# Fitting a nanobody to a bacterial MobA surface

A protein surface that mixes greasy side chains with exposed charges asks two things of a binder. The hydrophobic patches need covering, yet any charge or backbone group buried along the way needs a partner to replace the water it loses. This site, on bacterial molybdopterin-guanine dinucleotide biosynthesis protein A (MobA), posed that problem with valines, leucines and aromatic rings interspersed among aspartates and loop backbone.

Target sequence: MLKDLVEAAPLDGYRVRLRFEDGIEGELDLATIIHFEGVFAPLKDLVRFRELAVHPDLGTIYWPNGADLDPVVLYTRITGAPLPKYEAKAIH

Starting nanobody: QVQLQESGGGLVQPGGSLRLSCTASESTVIILTMGWYRQISGKERELVARIYLLRGVTDYSDSVKGRFTITRDNTKNTVYLQMNSLKRGDTAVYYCNAKLYEDDREYYIWGQGTQVTVSS

Backbone model:
């Protein structure tokens, strides 16, 4: 489940429309995904937030200050699929 | 709570090398990325390098490409930044950074920072 994001467009507030390379599309409210702390903190300002772009090499949303979102998280949020295999390897 | 333990900074002459390390404490929280940002005096923190743990992809700022290499040791939740061909402009506090996924949200955490000084 490693699909690249190919388009992202800001909507009202922190909402975005996303399209992946396999044709999956959806809208997400990124305020439900982002904790606006640390690198994300400046993005609480909508002027900064709307500077989002798709990084063609990373295949996900990124911002000029280096903040990004994980494309697997975005894809699974749209499709409803579970995240693959993170818990078994990283922590236990 | 995930904690980041950094090491490896110091003073080096231009053209020299340093290796930074950062270890994340064991936790049930998923780690999505690990890497470094740096803060050059008088500027905002900027991305240096990071690794996406699920995809295995690395990302470097243009200013360090070809000179810095980020690698990981998955058995120890540790990443390393090999910094070669250091320049005076690389002088900064280098902060280990991780992006976590918990409670359906992504968020970043920071290490304590490690001074790297490039001076002749």
């Amino acid at each position: 489940m490693l699909k690249d994001l190919v388009e992202a467009a800001p909507l009202d507030g922190y909402r975005v429309r996303l399209r992946f390379e396999d044709g999956i599309e959806g809208e997400l409210d990124l305020a439900t995904i982002i904790h606006f702390e640390g690198v994300f903190a400046p993005l609480k300002d909508l002027v900064r937030f709307r500077e989002l772009a798709v990084h063609p090499d990373l295949g996900t949303i990124y911002w000029p200050n280096g903040a990004d979102l994980d494309p697997v998280v975005l894809y699974t949020r749209i499709t409803g699929a579970p995240l693959p295999k993170y818990e078994a390897k990283a922590i236990h | 709570q995930v904690q980041l333990q950094e090491s490896g900074g110091g003073l080096v002459q231009p053209g020299g090398s340093l290796r930074l390390s950062c270890t994340a404490s064991e936790s049930t929280v998923i780690i999505l990325t690990m890497g470094w940002y740096r803060q050059i005096s008088g500027k905002e923190r900027e991305l240096v390098a990071r690794i996406y743990l699920l995809r295995g992809v690395t990302d470097y700022s243009d200013s360090v490409k070809g000179r810095f290499t980020i690698t990981r040791d998955n058995t120890k939740n540790t990443v390393y930044l090999q910094m070669n061909s250091l320049k005076r402009g690389d002088t900064a506090v280098y902060y280990c950074n991780a992006k976590l996924y918990e409670d359906d949200r992504e968020y970043y955490i920071w290490g304590q920072g490690t001074q790297v000084t490039v001076s002749s």

All structures and binding changes here were predicted by computer, and none was observed experimentally. Residues are numbered sequentially along each chain, without an antibody numbering scheme.

At the start, the nanobody's CDR3 loop ran from the target's Ala31–His35 stretch to its Val73 and Arg77. CDR2 reached target Asp4, Leu58 and Asp68, CDR1 touched target Tyr86, and framework aromatics covered target Val39. A script chose the mutations, all in the binder, and each mutant was built on and compared with the best design so far.

## p.Ile30Arg and p.Tyr52Leu

Together, p.Ile30Arg and p.Tyr52Leu were predicted to stabilize the complex. In CDR1, Ile30 had rested against target Tyr86. The longer arginine lay along target Leu83 and hydrogen-bonded to the backbone of Pro84, while binder Ile31 gained a backbone hydrogen bond to Tyr86. In CDR2, Leu52 kept the tyrosine's contact with target Leu58 but gave up its packing and hydrogen bond with Asp68. Better anchoring of CDR1 may have outweighed that loss, though neither mutation was tested alone. Both were carried forward.

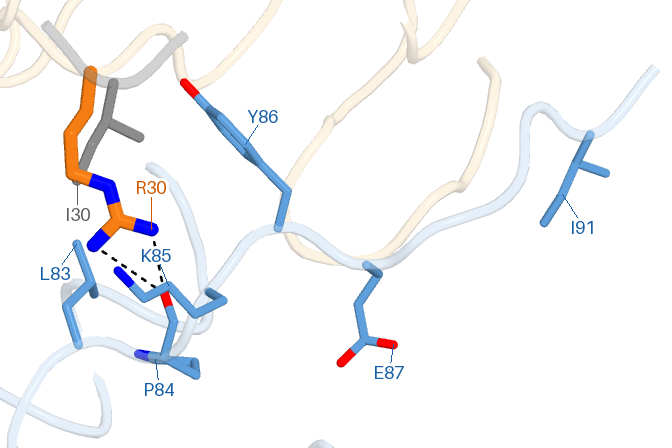
The p.Ile30Arg mutation near target Leu83, Pro84 and Tyr86, with the old side chain in gray, the new one in orange and target residues in blue. Dashes in these pictures mark polar contacts in a single prediction; some don't hold up in repeat predictions, and the text doesn't count them.

## p.Arg55Gly and p.Tyr108Glu

The mutant carrying p.Arg55Gly and p.Tyr108Glu came out far behind in the prediction. Glycine erased CDR2 Arg55's salt bridge to target Asp4, its hydrogen bond to the Leu58 backbone and most of its contact with Leu2 and Pro71. In CDR3, Tyr108 had covered target Val39, Phe40 and Ala67 and hydrogen-bonded to Asp68. Of these partners, glutamate kept only Val39. It also brought negative charge near an aspartate, so either mutation could have been costly.

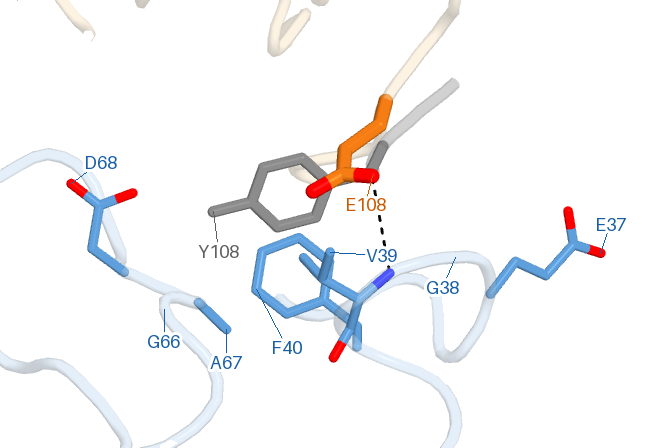
The p.Tyr108Glu mutation beside target Val39, Phe40, Ala67 and Asp68.

## p.Gly56Trp and p.Tyr101Arg

Combining p.Gly56Trp with p.Tyr101Arg was predicted to destabilize the complex severely. The mutant could not be placed reliably on the target, so its contacts are unknown. Gly56 in CDR2 had made no lasting contact, whereas Tyr101 in CDR3 had lain against target Val73 and Leu83 and hydrogen-bonded to Arg77. An arginine there might be repelled by Arg77, and a bulky tryptophan might distort CDR2.

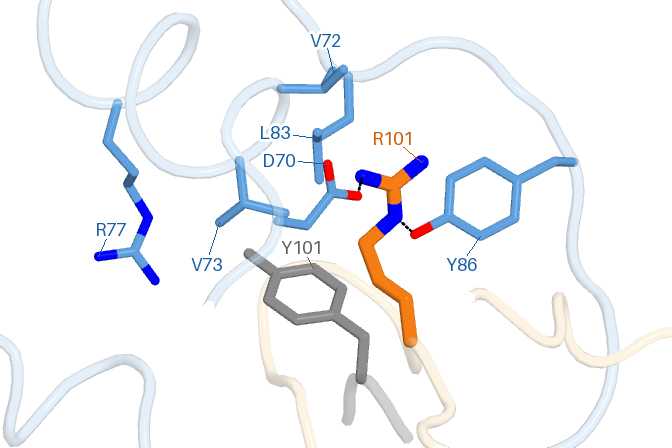
The p.Tyr101Arg mutation with target Val73, Arg77 and Leu83.

## p.Gly56Thr and p.Tyr101Gly

With p.Gly56Thr and p.Tyr101Gly, the design fell far behind in the prediction, again without a dependable binding geometry. Glycine offered nothing to replace the ring over target Val73 and Leu83. However, binder Gly56 had changed too, and glycine can adopt backbone angles that threonine tolerates poorly, so the cause remained ambiguous.

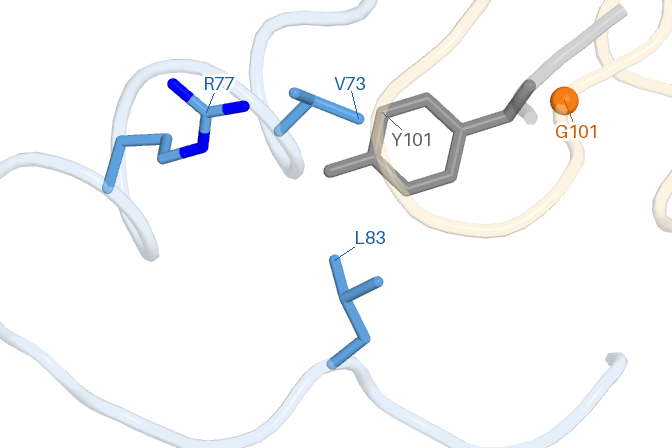
The p.Tyr101Gly mutation facing target Val73, Arg77 and Leu83.

## p.Asp59Gly

The p.Asp59Gly mutation left predicted stability essentially unchanged. This CDR2 aspartate had leaned on target Leu58, which glycine only grazed. Binder Arg50 and Val57 picked up contact with that leucine, perhaps making up the difference. The mutation was not kept.

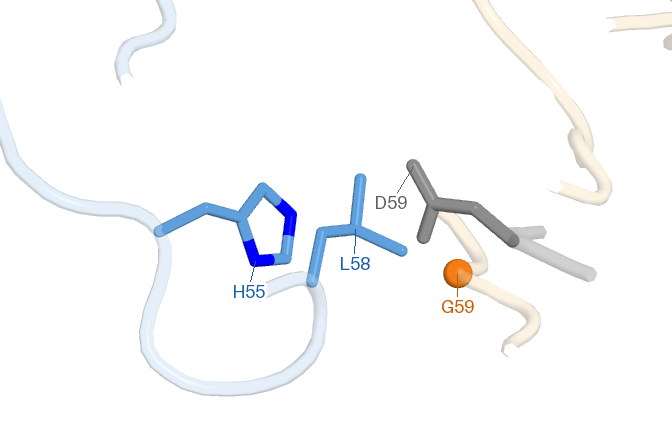
The p.Asp59Gly mutation near target His55 and Leu58.

## p.Tyr101Asn

On its own, p.Tyr101Asn was predicted to destabilize the complex greatly. The short, polar asparagine hardly reached target Val73 and Leu83, and the hydrogen bond to Arg77 disappeared. Tyrosine seems suited to this spot because its ring covers hydrophobic surface while its hydroxyl reaches a polar partner. Losing it could have been enough to explain both earlier double mutants involving this position.

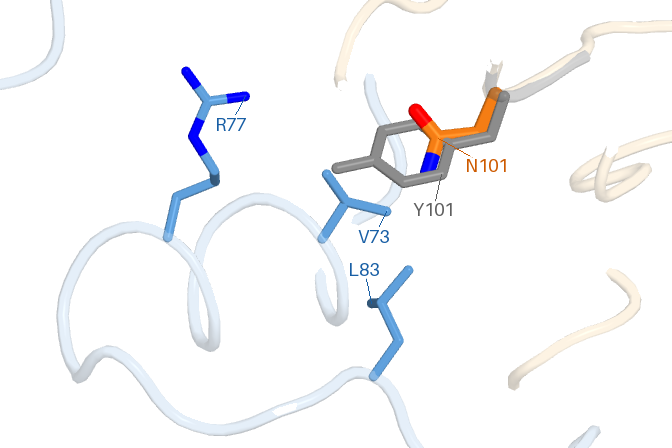
The p.Tyr101Asn mutation opposite target Val73, Arg77 and Leu83.

## p.Glu106Gln

The chemically modest p.Glu106Gln mutation came out far behind in the prediction. Glu106 in CDR3 had nestled among target Ile33, Phe40, Leu69 and Asp70, hydrogen-bonding to the Asp70 backbone and pairing its own backbone with Ile33 and His35. Glutamine preserved the bonds to Ile33 and Asp70, but lost the His35 bond and packed only against Leu69. Binder Tyr37 and Trp110 also let go of target Val39.

A carboxylate is a stronger hydrogen-bond acceptor than an amide. It may have gripped the target backbone more firmly and so held the surrounding loop in place.

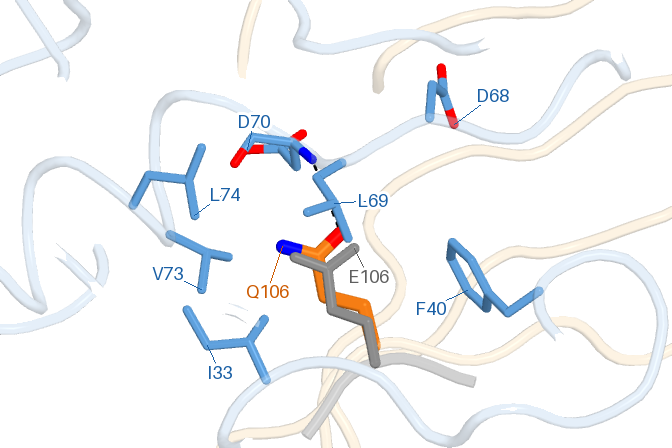
The p.Glu106Gln mutation among target Ile33, Phe40, Leu69 and Asp70.

## p.Leu53His and p.Tyr108Trp

Pairing p.Leu53His with p.Tyr108Trp was predicted to destabilize the complex. Histidine in CDR2 lost most of the leucine's contact with target Tyr86. Tryptophan still covered target Val39, Phe40 and Ala67, but made none of the tyrosine's hydrogen bonds to Asp68. Binder Arg50 also lost its bond to the target Gly66 backbone. The larger ring may have disturbed this polar cluster, although the histidine could share responsibility.

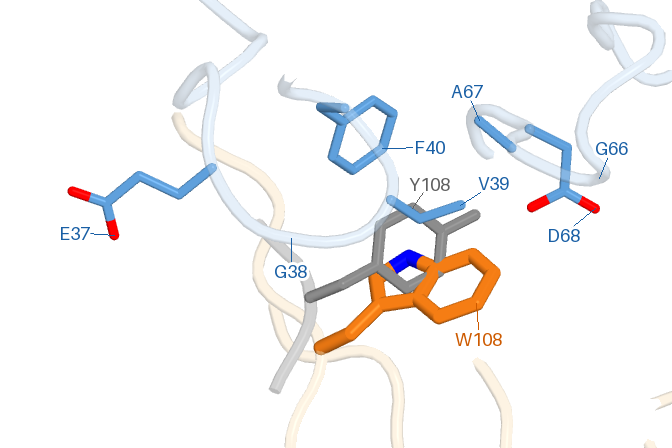
The p.Tyr108Trp mutation alongside target Val39, Phe40, Ala67 and Asp68.

## p.Leu54His and p.Lys99Tyr

The prediction put the p.Leu54His and p.Lys99Tyr mutant far behind, and yielded no trustworthy arrangement of the two proteins. Leu54 in CDR2 had contacted target Val72 and Tyr86, a setting that probably suits a nonpolar side chain. Lys99 in CDR3 had lain against target Phe40 while engaging Asp68 through a salt bridge and a bond to its backbone. Tyrosine could not supply that charge, but the two effects were not separable.

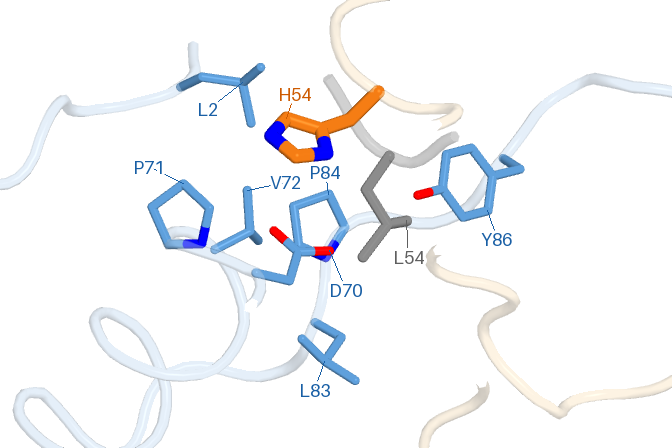
The p.Leu54His mutation near target Val72, Leu83 and Tyr86.

## p.Asp59Thr

Predicted stability held about level with p.Asp59Thr. Threonine touched target Leu58 as aspartate had, and other CDR2 contacts shifted a little. Since glycine had also been tolerated, the binder's negative charge here appeared dispensable. With no clear gain, Asp59 stayed.

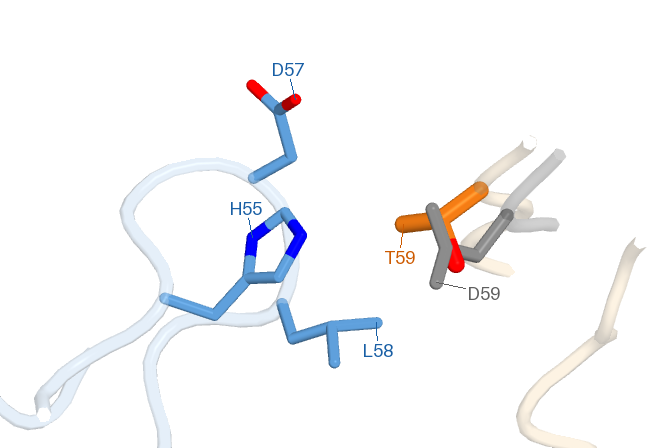
The p.Asp59Thr mutation next to target His55, Asp57 and Leu58.

## p.Leu52Gly and p.Arg105Asp

A large destabilization was predicted for p.Leu52Gly with p.Arg105Asp, and the binder's position became uncertain. Glycine removed the side chain that had met target Leu58. Arg105 in CDR3 had stretched along target Thr32, Ile33 and His35, hydrogen-bonding to the backbone of Ala31 and Ile34. Aspartate is much shorter and cannot donate hydrogen bonds to backbone carbonyls, which offers a plausible, though unisolated, explanation.

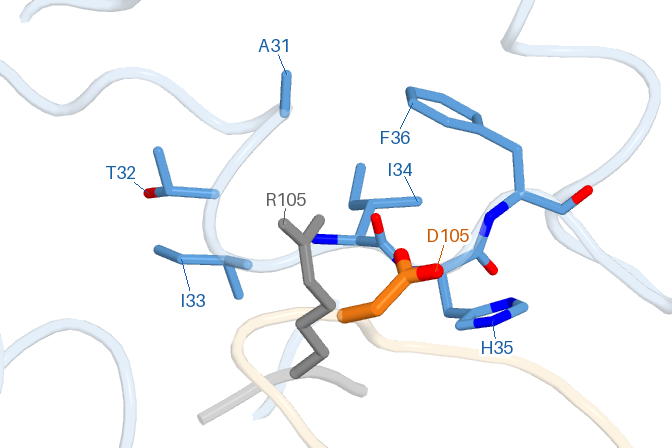
The p.Arg105Asp mutation, overlaid on the earlier design's pose, beside target Ala31 through Phe36.

## p.Leu52Tyr and p.Glu106Gln

The combination of p.Leu52Tyr and p.Glu106Gln ended up far behind in the prediction. Restoring binder Tyr52 brought back its hydrogen bond to target Asp68. Gln106, however, again lost the backbone bond to target His35 and the packing against Ile33 and Phe40. Because glutamine alone had already caused a large setback, it was the likelier cause, and the regained bond did not rescue it.

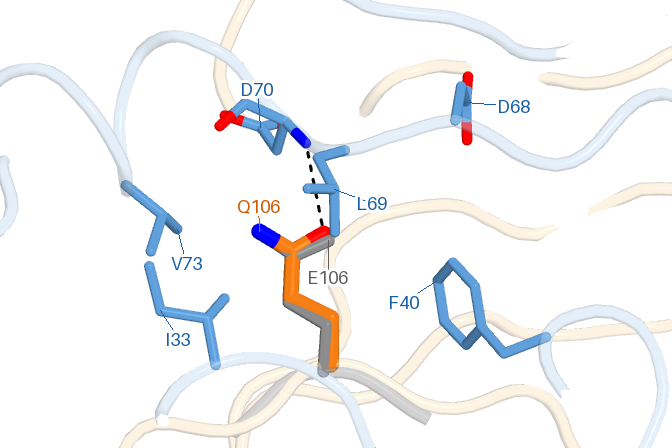
The p.Glu106Gln mutation surrounded by target Ile33, Phe40, Leu69, Asp70 and Val73.

## p.Arg50Lys

The single mutation p.Arg50Lys came out ahead in the prediction. Lysine kept this CDR2 position's salt bridge to target Asp68 and hydrogen bond to the Gly66 backbone, with less packing against the aspartate. Binder Val57 gained contact with target Leu58, and binder Asp59 hydrogen-bonded to target His55, while binder Tyr108 lost its bond to the Asp68 side chain. The slimmer cation may have let CDR2 settle closer while preserving the charge pair. This became the best design so far.

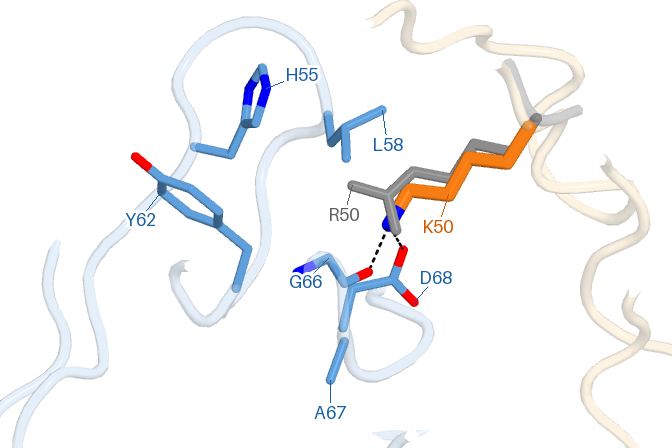
The p.Arg50Lys mutation with target His55, Leu58, Gly66 and Asp68.

## p.Thr33His

Introducing p.Thr33His in CDR1 was predicted to destabilize the complex. Both threonine and histidine merely brushed target Asp68, so direct contacts explained little. Elsewhere, binder Tyr108 regained its bond to Asp68, but Lys50 lost its bond to target Gly66 and Tyr37 lost contact with target Val39. The bulkier ring may have nudged its neighbours out of position.

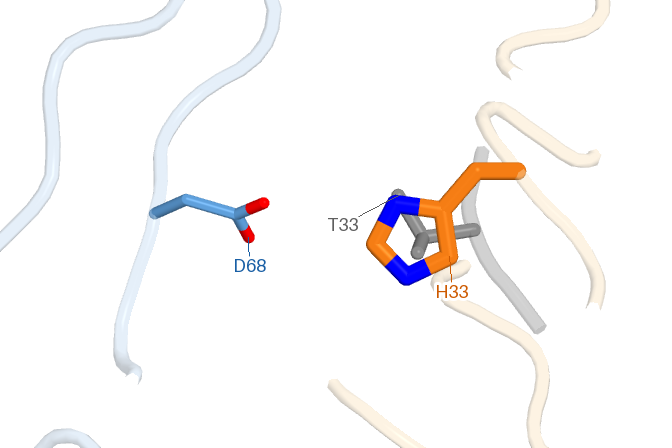
The p.Thr33His mutation near target Asp68.

## p.Thr33Ser and p.Leu54Met

The prediction placed p.Thr33Ser with p.Leu54Met ahead. Serine made no persistent contact with the target. Methionine retained the leucine's contacts with target Val72 and Tyr86 and extended to Leu83, although a backbone hydrogen bond to target Glu87 was no longer present. A longer, flexible nonpolar chain plausibly filled this patch better, but the smaller serine might also have helped indirectly. Both mutations were carried forward.

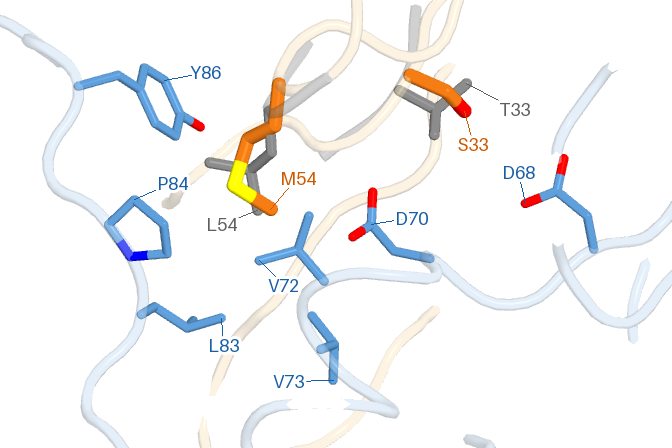
The p.Leu54Met and p.Thr33Ser mutations with target Asp68, Val72, Leu83 and Tyr86.

## p.Ser27Ala and p.Thr58Ser

Making p.Ser27Ala and p.Thr58Ser had no appreciable effect on predicted stability. Binder position 27 in CDR1 stayed clear of the target. In CDR2, Thr58 had only skimmed target Asp57 and Leu58, and serine skimmed just the latter. Such peripheral positions probably had little to contribute, and neither mutation was retained.

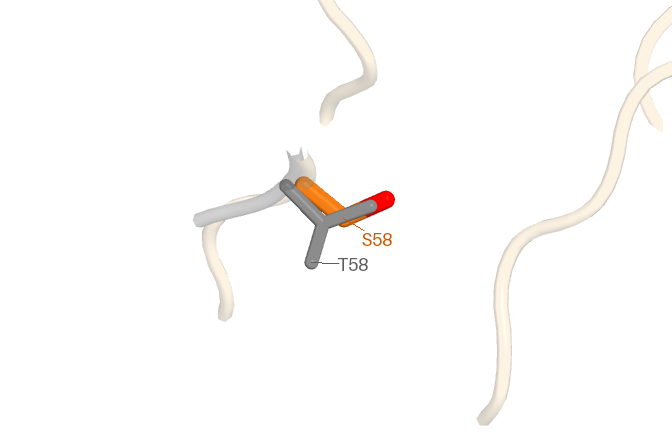
The p.Thr58Ser mutation, with no target residue near enough to be drawn.

## p.Ser27Leu and p.Arg30Lys

The p.Ser27Leu and p.Arg30Lys mutant came out roughly even in the prediction. Leu27 found no target partner. Lys30 lay against target Leu83 and Tyr86, as arginine did by this stage, but lacked the hydrogen bond to the Pro84 backbone. This suggested that the long side chain's packing mattered more than that bond. The best design so far stood.

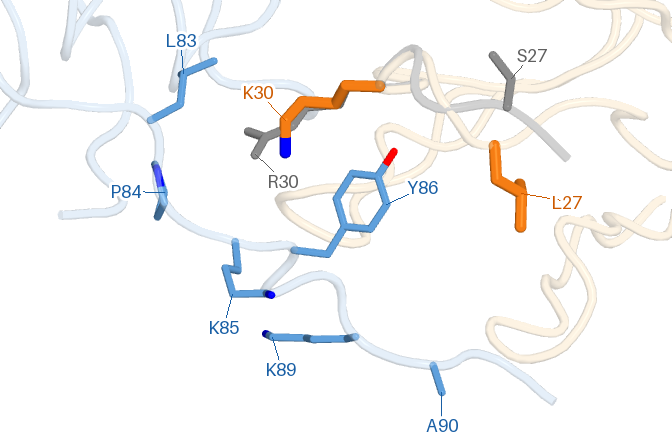
The p.Arg30Lys and p.Ser27Leu mutations with target Leu83, Pro84 and Tyr86.

## The final design

The best design overall carried p.Ile30Arg, p.Thr33Ser, p.Arg50Lys, p.Tyr52Leu and p.Leu54Met. It came out far ahead of the starting nanobody in the prediction, with a confidently modelled interface and an unchanged CDR3 sequence.

Final nanobody: QVQLQESGGGLVQPGGSLRLSCTASESTVRILSMGWYRQISGKERELVAKILLMRGVTDYSDSVKGRFTITRDNTKNTVYLQMNSLKRGDTAVYYCNAKLYEDDREYYIWGQGTQVTVSS

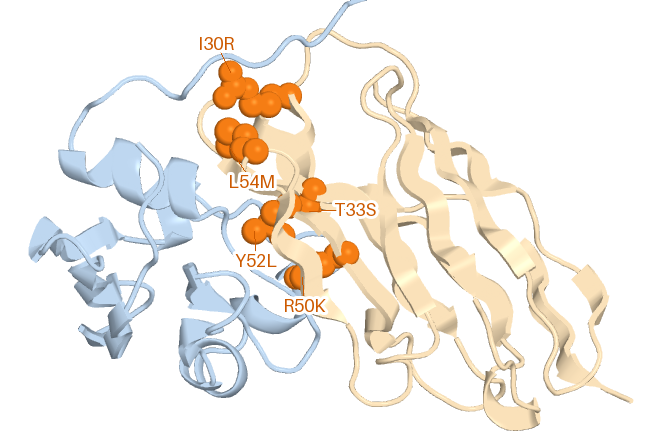
The whole final complex, with the target in pale blue, the binder in pale orange and side chains that differ from the start as orange spheres.

## What this target wants

The predictions favored preserving CDR3. The clearest requirements were binder Tyr101, spanning target Val73, Leu83 and Arg77, and binder Glu106, engaging the backbone at target Asp70. Evidence from double mutants also supported keeping binder Arg105 along the target's Ala31–His35 backbone, Tyr108 over Val39 and Phe40, and Arg55 opposite Asp4.

Around target Asp68, the favored design supplied positive charge from binder Lys50 and Lys99, with lysine preferred to arginine at position 50. At the patch formed by target Val72, Leu83 and Tyr86, it used long, flexible side chains: methionine at binder position 54 and arginine at 30, where lysine appeared comparable. Leucine at binder position 52 served to cover target Leu58, though its individual benefit was not established.

Binder positions 27, 58 and 59 tolerated the changes tried but offered no clear gain. The predictions argued against adding bulk at binder position 33, stripping the positive charges that face target aspartates, giving up the ring of Tyr101, or neutralizing Glu106, even with a residue as similar as glutamine.